# Substitutions in an antibody Fv directed at mouse laminin gamma-3

The target was a segment of mouse laminin subunit gamma-3 (Lamc3), an extracellular matrix protein. Its modelled binding site consisted mainly of loops, rich in proline and serine and including an acidic stretch, beside a few strand residues.

Target sequence: HIRSDFRHGAGGWQIRSMGVSKRPLQWSQSGLLLGLRGGEELSAPKKFLGDQRLSYGQPVILTLQVPPGGSPPPIQLRLEGAGLALSLRPSSLPSPQDTRQPRRVQLQFLLQETSEEAESPLPTFHFQRLLSNLTALSIWTSGQGPGHSGQVLLCEVQLTSAWPQRELAPPASWVET

Starting Fv: VH: EVQLVESGGGLVQPGGSLRLSCAASGFTVSRYYMNWVRQAPGKGLEWVSIISSGGSTYYASWAKGRFTISRDNSKNTLYLQMNSLRAEDTAVYYCAREGRSWYEAFDIWGQGTLVTVSS VL: AYDMTQSPSTLSASVGDRVTITCQASQSIGSWLAWYQQKPGKAPKLLIHKASSLESGVPSRFKGSGSGTEFTLTISSLQPDDFATYYCQQYYSFEPETYTFGGGTKVEIK

Computed backbone of the complex, before any changes:
């Protein structure tokens, strides 16, 4: 698995907007401040890019910290690769929790063409072709004004991969969540 | 042709149970977020429950513990199991599909099935 | 808590009139608002998603606008087919105030 947990910095993540990334990320030991303006997205560092075909049929997992009274905002995961592009909505959502307390929630984005049926421009062949040379992985959310009393933090991003054989097991320093 | 057809409504006594079905055609249920929405006679629309494409479920606070949303992928069918029914649950129940990948709201609705809870 | 307040509850108008319906959210929902039309005995029909995006097959006389907390549905020239009840709906978040509808606006013949 490939992971950013932000305990030691912004992990190479950047705010990207139409052509120029000039606004600095706000980072804390608890995560990145997820306060994007219109047209902005969080762009992943190179370790998430390249040939990611082992992640086909596996989730990208976002771990958020949501303040009391707040809710997870609408989030899309945008992928670009091999001259193709697509956006995903979450396939799995967190279990209901007490919103009067700060809480951690996970969103899962299945790297598969499950939500884009017959009218989709990206059949299975094209999805795997996109993953063979991934050139961008980014997080998009729109219209997020201040929520309740706090702001949503992005605490972890994990790109899950299938382990086709035992000899390809990830290093012990990699943790699944 | 994309279509949703609800069934299973009827007259039931308070405290009773009923299972609603929503048969889908023209698309695969498990690839969409699917919802139940109800409408009491002469009243507005009220969201009941949702199941995500990955199977995560949520319920309106008044439905938790009494209603269960589920699906059977081999039959391409959505269900709502309603237990401990009360008079205020009397309504037309609709199933609805959420639009595709861009949060397109509820683009396909069934015709509805009437549930009447009365002695 | 994303309560939706819709006004007016009832509106009388004539064919050809410009009709405006408003919807207010208790907190910002960005552009995650839909408009539905419902005729008696029928299921709701989606007109507009994401505040201003018109669904395929919906007449261009329907226009949605707004963002944040205040949204409007405008019918530029009311037609006989437009006498119905209209609902707004937020779909911004699932927790714990998952999807809520406004109370509805019945558009009636004057």
């Amino acid at each position: 698995h490939i992971r950013s947990d932000f305990r030691h910095g912004a992990g190479g993540w950047q705010i990207r907007s139409m052509g120029v990334s000039k606004r600095p990320l706000q980072w804390s030991q608890s995560g990145l401040l997820l306060g994007l303006r219109g047209g902005e997205e969080l762009s992943a560092p190179k370790k998430f890019l390249g040939d990611q075909r082992l992640s086909y049929g596996q989730p990208v997992i976002l771990t958020l910290q949501v303040p009391p009274g707040g809710s997870p905002p609408p989030i899309q995961l945008r992928l670009e690769g091999a001259g193709l592009a697509l956006s995903l909505r979450p396939s799995s959502l967190p279990s209901p929790q007490d919103t009067r307390q700060p809480r951690r929630v996970q969103l899962q984005f299945l790297l598969q063409e499950t939500s884009e049926e017959a009218e989709s421009p990206l059949p299975t062949f094209h999805f795997q072709r996109l993953l063979s040379n991934l050139t961008a992985l980014s997080i998009w959310t729109s219209g997020q004004g201040p929520g309740h009393s706090g702001q949503v933090l992005l605490c972890e991003v994990q790109l899950t991969s299938a382990w086709p054989q035992r000899e390809l097991a990830p290093p012990a320093s990699w943790v699944e969540t | 042709e994309v279509q949703l057809v609800e069934s299973g409504g009827g007259l039931v006594q308070p405290g009773g149970s009923l299972r609603l079905s929503c048969a889908a055609s023209g698309f695969t249920v498990s690839r969409y977020y699917m919802n139940w929405v109800r409408q009491a006679p002469g009243k507005g629309l009220e969201w009941v429950s949702i199941i995500s494409s990955g199977g995560s479920t949520y319920y309106a606070s008044w439905a938790k513990g009494r209603f269960t949303i589920s699906r059977d992928n081999s039959k391409n069918t959505l269900y709502l199991q309603m237990n401990s029914l009360r008079a205020e649950d009397t309504a037309v129940y609709y199933c609805a599909r959420e639009g595709r990948s861009w949060y397109e709201a509820f683009d396909i609705w069934g015709q509805g099935t009437l549930v009447t809870v009365s002695s | 808590a994303y309560d939706m307040t819709q006004s007016p509850s009832t509106l009388s108008a004539s064919v050809g009139d410009r009709v405006t319906i408003t919807c207010q959210a208790s907190q910002s929902i960005g552009s995650w608002l839909a408009w539905y039309q419902q005729k008696p005995g029928k299921a709701p029909k989606l007109l507009i998603h994401k505040a201003s995006s018109l669904e395929s097959g919906v007449p261009s006389r329907f226009k949605g606008s707004g963002s944040g907390t205040e949204f409007t549905l405008t019918i530029s020239s009311l037609q006989p087919d437009d006498f119905a009840t209209y609902y707004c709906q937020q779909y911004y978040s699932f927790e714990p105030e998952t999807y809520t509808f406004g109370g509805g606006t019945k558009v009636e013949i004057k």

All structures and binding outcomes described here came from computation, and none was measured experimentally. Numbering is sequential along each chain. Binder residues carry the prefix VH or VL, and unprefixed residues belong to the target. Each candidate was built on and compared with the current lead, initially the starting Fv.

## 1. VH S52T

In CDR-H2, VH Ser52 hydrogen-bonded to the backbone of Ser91. Threonine was predicted to be neutral, and the lead was unchanged. It kept the bond and packed against Leu93, but the pose shifted and VH Ser56 lost its Leu93 contacts, possibly cancelling the gain.

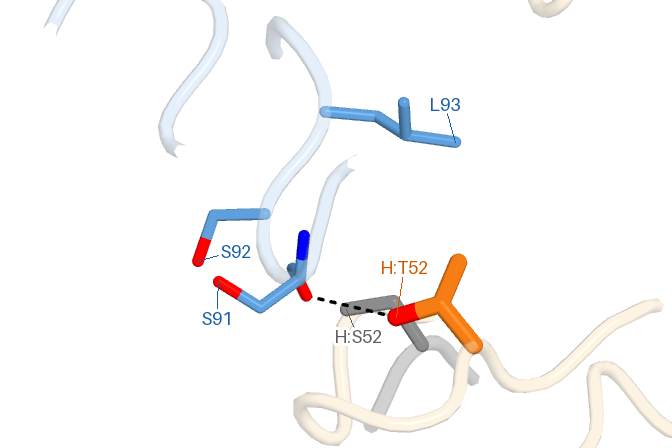
VH S52T beside Ser91, Ser92 and Leu93, with the old side chain gray, the new one orange and target residues blue. Dashes in these pictures mark polar contacts in a single prediction; the text follows the consensus of the predictions, so the two can differ.

## 2. VL P96N/E97V/T98D

None of the three original CDR-L3 residues touched the target consistently. The predicted effect was negative, and the candidate was dropped. VL Asn96 reached Thr99 while the other two stayed out of contact, which left the decline unexplained.

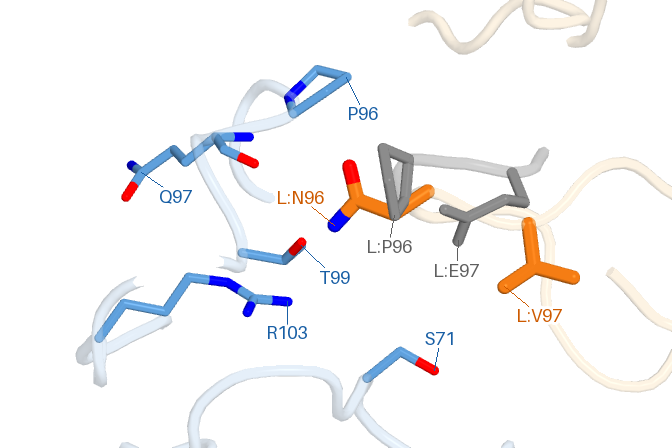
VL P96N/E97V with target Ser71, Pro96, Gln97, Thr99 and Arg103.

## 3. VH S53Y and VL F94Y

VH Ser53 grazed Pro90 and Ser91, while VL Phe94 rested against Leu93. The pair of tyrosines left predicted binding about the same and was not kept. VH Tyr53 hydrogen-bonded to the Arg89 and Pro90 backbones and extended to Thr114 and Ser115, while VL Tyr94 met Pro72, Leu93, Pro94 and Leu107. Broader contact alone was evidently insufficient.

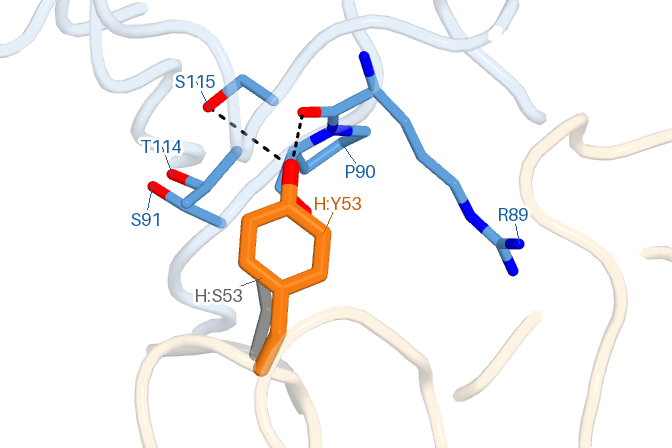
VH S53Y with Arg89, Pro90, Ser91, Thr114 and Ser115.

## 4. VH E104D

VH Glu104, in CDR-H3, had no persistent target contact. With aspartate, the Fv was predicted to bind more tightly and became the current lead. The shorter acid made no stable contact either, but VL Tyr92 gained packing against His148, suggesting an indirect effect.

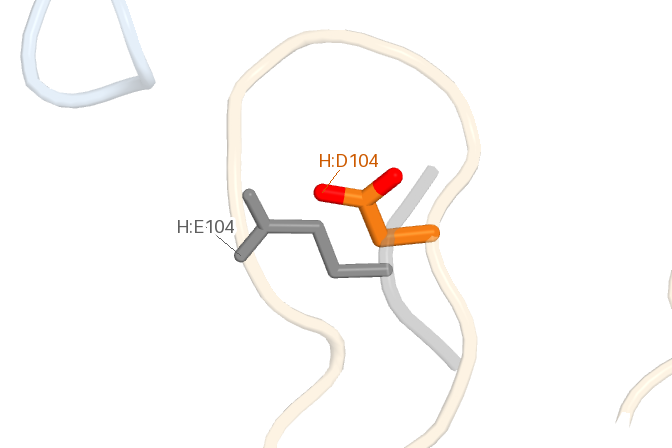
VH E104D, with no target residue near enough to be drawn.

## 5. VH S56Y/D104E

VH Ser56 packed against Leu93 and bonded to its backbone, whereas VH Asp104 had no regular partner. The predicted effect was strongly negative, so the lead stood. VH Tyr56 touched Ser92 and Leu93 without the hydrogen bond, and the shifted pose lost contacts with Thr114 and His148. The bulky ring may have displaced the Fv, although the accompanying reversion could also have contributed.

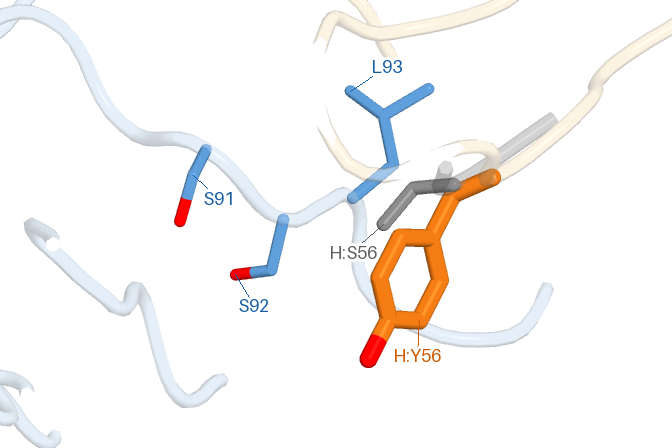
VH S56Y beside Ser91, Ser92 and Leu93.

## 6. VH Y103F and VL K50R/T98D

In the current lead, VH Tyr103, VL Lys50 and VL Thr98 all lacked stable contacts, although the tyrosine had touched Pro74, Ile75 and Gln76 at the start. The combination was predicted to be highly deleterious and was discarded. The complex could not be modelled reliably, so no structural cause could be assigned.

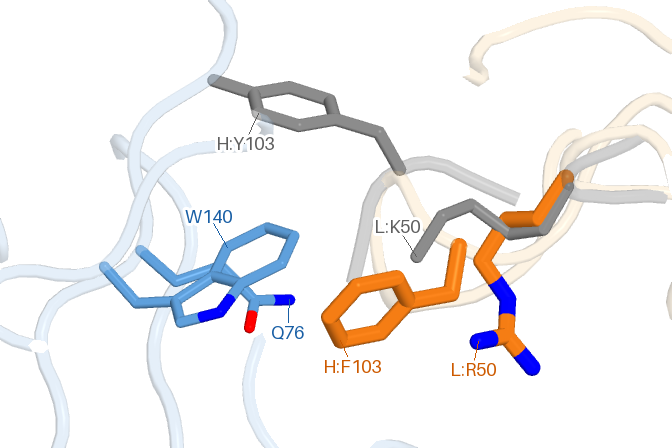
VH Y103F and VL K50R near Gln76 and Trp140, with the old binder superposed on the new pose.

## 7. VH Y103L and VL E97V

Neither VH Tyr103 nor VL Glu97 engaged the target consistently. This candidate was predicted to bind more weakly and was set aside. VH Leu103 packed against Trp140 and VL Val97 brushed Leu93. The pose also moved, giving VH Arg31 a salt bridge to Glu113 but costing packing at Thr114, Leu93 and Pro73. Losing the aromatic ring may have altered how the Fv was seated.

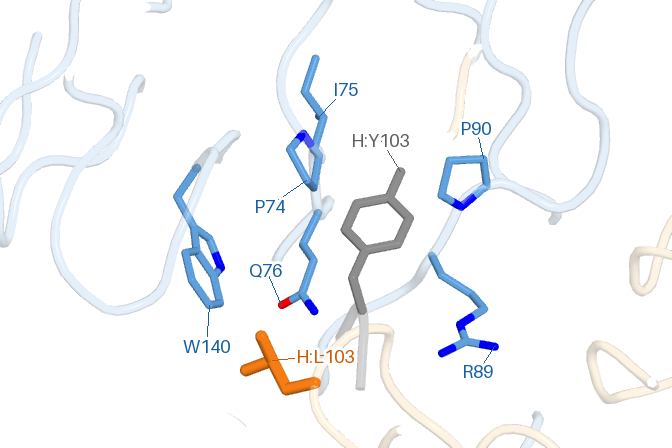
VH Y103L with Pro74, Ile75, Gln76, Arg89, Pro90 and Trp140.

## 8. VH Y103L and VL T98D

Again, neither replaced residue, VH Tyr103 or VL Thr98, had a lasting contact. Predicted binding was much weaker, and the lead was retained. No dependable pose emerged. Both substitutions had appeared in earlier unfavorable candidates, but neither had been tested alone.

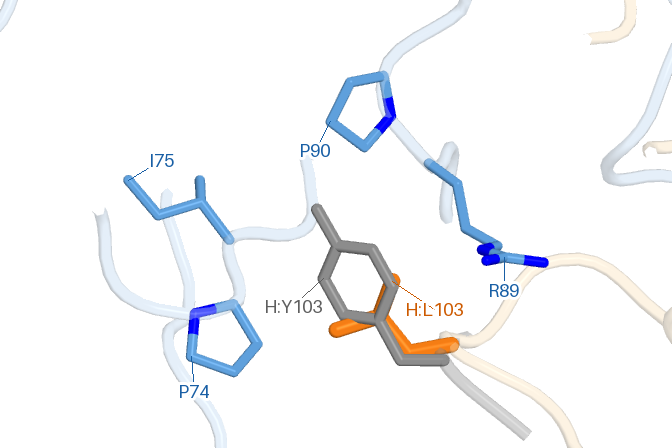
VH Y103L with Pro74, Ile75, Arg89 and Pro90.

## 9. VH I50F and VL E97V/T100A

VH Ile50 in CDR-H2, like VL Glu97 and VL Thr100 in CDR-L3, made no sustained contact. The predicted effect was slightly positive, and all three substitutions entered the current lead. Of the new residues, only VH Phe50 reached the target, packing against Leu93. Elsewhere, VH Tyr32 engaged Glu116 and VH Arg100 formed a salt bridge with Glu117. A larger hydrophobic side chain plausibly suited the leucine, although its contribution was not isolated.

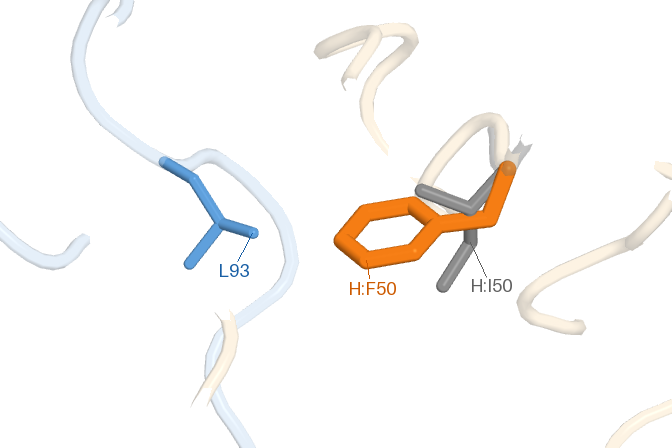
VH I50F beside Leu93.

## 10. VH G26I/T28H/Y58I and VL W32F/K50Q

VH Tyr58 packed against target Leu93 and Pro96 and bonded to the Pro94 backbone, while VL Trp32 lay against Pro74 and Ser142. VH Gly26 and VH Thr28 skimmed Ala118 and Glu116, respectively, and VL Lys50 had no regular partner. Replacing all five was predicted to be strongly deleterious, leaving the lead in place.

VL Phe32 preserved its predecessor's contacts, but VH Ile58 retained only Pro96, and VH Tyr33 also lost Leu93. Isoleucine lacks both the ring and the hydroxyl of tyrosine, making VH Y58I a likely but unproven cause.

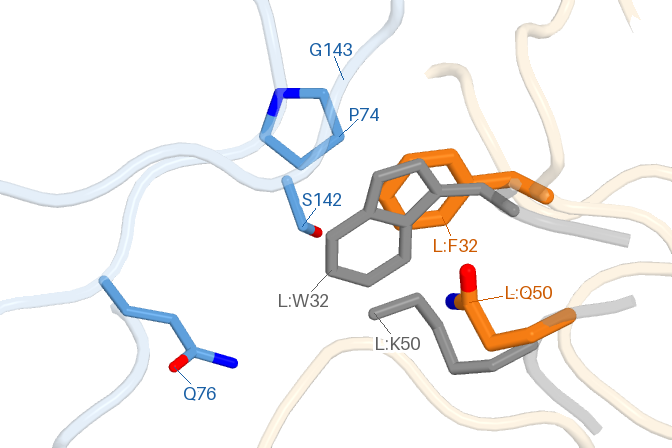
VL W32F/K50Q with Pro74, Gln76, Ser142 and Gly143.

## 11. VH S52V/E98Q/R100H/W102D/Y103S

VH Glu98 and VH Arg100 formed salt bridges with Arg89 and Glu117, respectively, and VH Ser52 bonded to the Ser91 backbone. VH Trp102 packed against Gln76 and Ser87, while VH Tyr103 grazed Gln76. The candidate was predicted to bind far more weakly and was rejected. Its pose was too uncertain to interpret, but removing complementary charges, a hydroxyl and two aromatic side chains probably stripped away several anchors together.

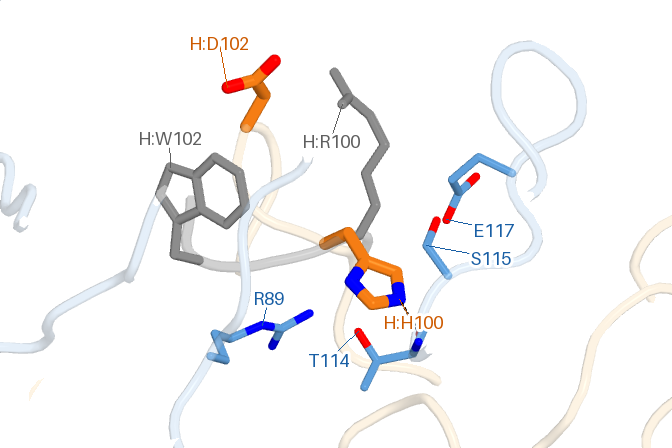
VH R100H/W102D near Arg89, Thr114, Ser115 and Glu117, with the old binder superposed on the new pose.

## 12. VH Y103F/D104E and VL P96N/T98D/Y99W

VL Pro96 packed against Thr99, VH Tyr103 lightly touched Gln76, and VL Tyr99 brushed Arg89. VH Asp104 and VL Thr98 lacked stable contacts. Together, the substitutions were predicted to be beneficial, and this candidate became the current lead.

VH Phe103 packed against Pro74 and Pro90, whose rings suit an aromatic face, and VL Asn96 hydrogen-bonded to Thr99. VH Glu104 grazed Arg89, while VL Asp98 and VL Trp99 had no consistent partner. VL also gained hydrogen bonds to Gly69 and Ser71, although the Glu117 salt bridge disappeared. Four of these substitutions had featured in unfavorable candidates, so their effects probably depended on the surrounding sequence.

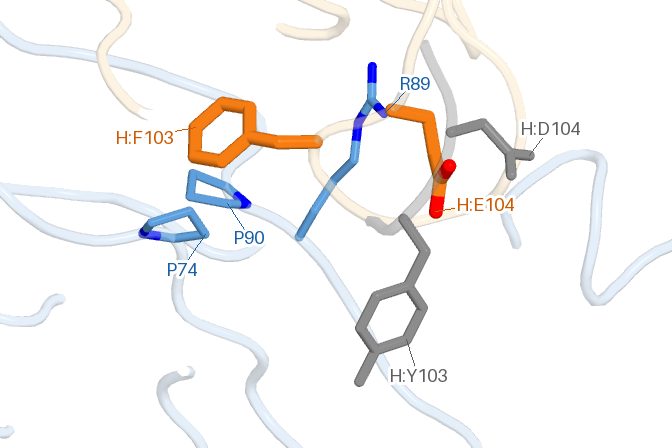
VH Y103F/D104E near Pro74, Arg89 and Pro90, with the old binder superposed on the new pose.

## 13. VL Q27D

In CDR-L1, VL Gln27 hydrogen-bonded to the Gly69 backbone. Aspartate was predicted to be neutral and was not adopted. The bond vanished while CDR-H3 contacts rearranged, suggesting that it was dispensable or compensated.

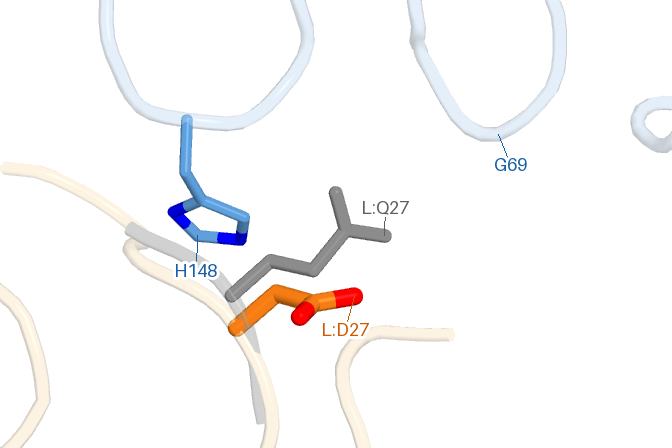
VL Q27D with Gly69 and His148.

## 14. VH A105M and VL W99H

Neither VH Ala105 nor VL Trp99 maintained contact with the target. Predicted binding was essentially unchanged, and the lead was kept. The replacements made no stable contacts either. Elsewhere, new hydrogen bonds to Ser115 and Glu117 may have balanced lost packing at Pro74, Gln76 and Pro90.

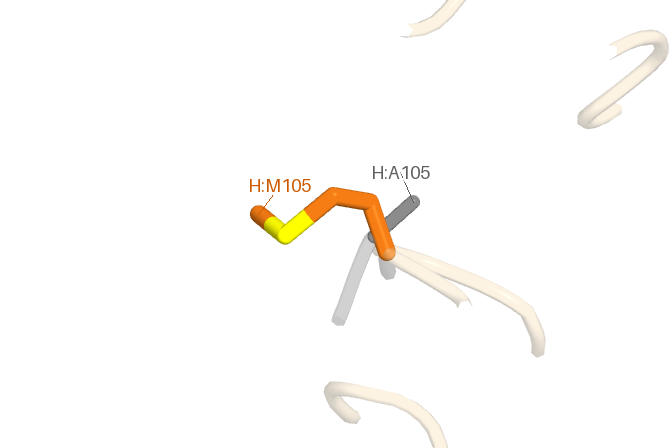
VH A105M, with no target residue near enough to be drawn.

## The final design and the target's preferences

Candidate 12 was the best overall, with a confidently modelled interface, and was predicted to bind far more tightly than the starting Fv. It carried VH I50F/Y103F and VL P96N/E97V/T98D/Y99W/T100A, with VH position 104 restored to glutamate.

Final Fv: VH: EVQLVESGGGLVQPGGSLRLSCAASGFTVSRYYMNWVRQAPGKGLEWVSFISSGGSTYYASWAKGRFTISRDNSKNTLYLQMNSLRAEDTAVYYCAREGRSWFEAFDIWGQGTLVTVSS VL: AYDMTQSPSTLSASVGDRVTITCQASQSIGSWLAWYQQKPGKAPKLLIHKASSLESGVPSRFKGSGSGTEFTLTISSLQPDDFATYYCQQYYSFENVDWAFGGGTKVEIK

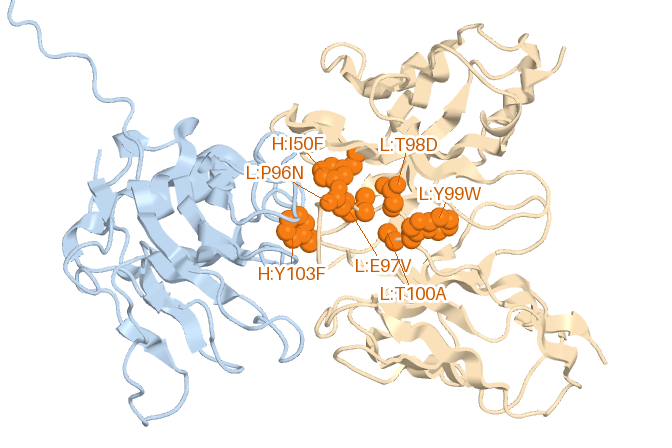
The final complex, with the target pale blue, the binder pale orange and side chains that differ from the start as orange spheres.

The predictions favored aromatic residues around Leu93, supplied by VH Tyr33, VH Phe50, VH Tyr58 and VL Phe94, and against Pro74, supplied by VH Phe103, VL Trp32 and VL Tyr92. VH Trp102 covered Gln76 and Trp140. Small residues at VH positions 52, 54 and 56 hydrogen-bonded to the target backbone, and the amide of VL Asn96 bonded to Thr99. The acids VH Glu98 and VL Glu95 paired with Arg89 and Arg103, respectively. Several of these positions were never varied, so their roles rested on modelled contacts alone.

The predictions disfavored candidates with tyrosine at VH 56, isoleucine at VH 58, a nonaromatic residue at VH 103, or wholesale replacement of the charged and aromatic CDR-H3 contacts, although each change came with others. Overall, they favored preserving the aromatic packing, backbone hydrogen bonds and Arg89 salt bridge over simply adding contacts.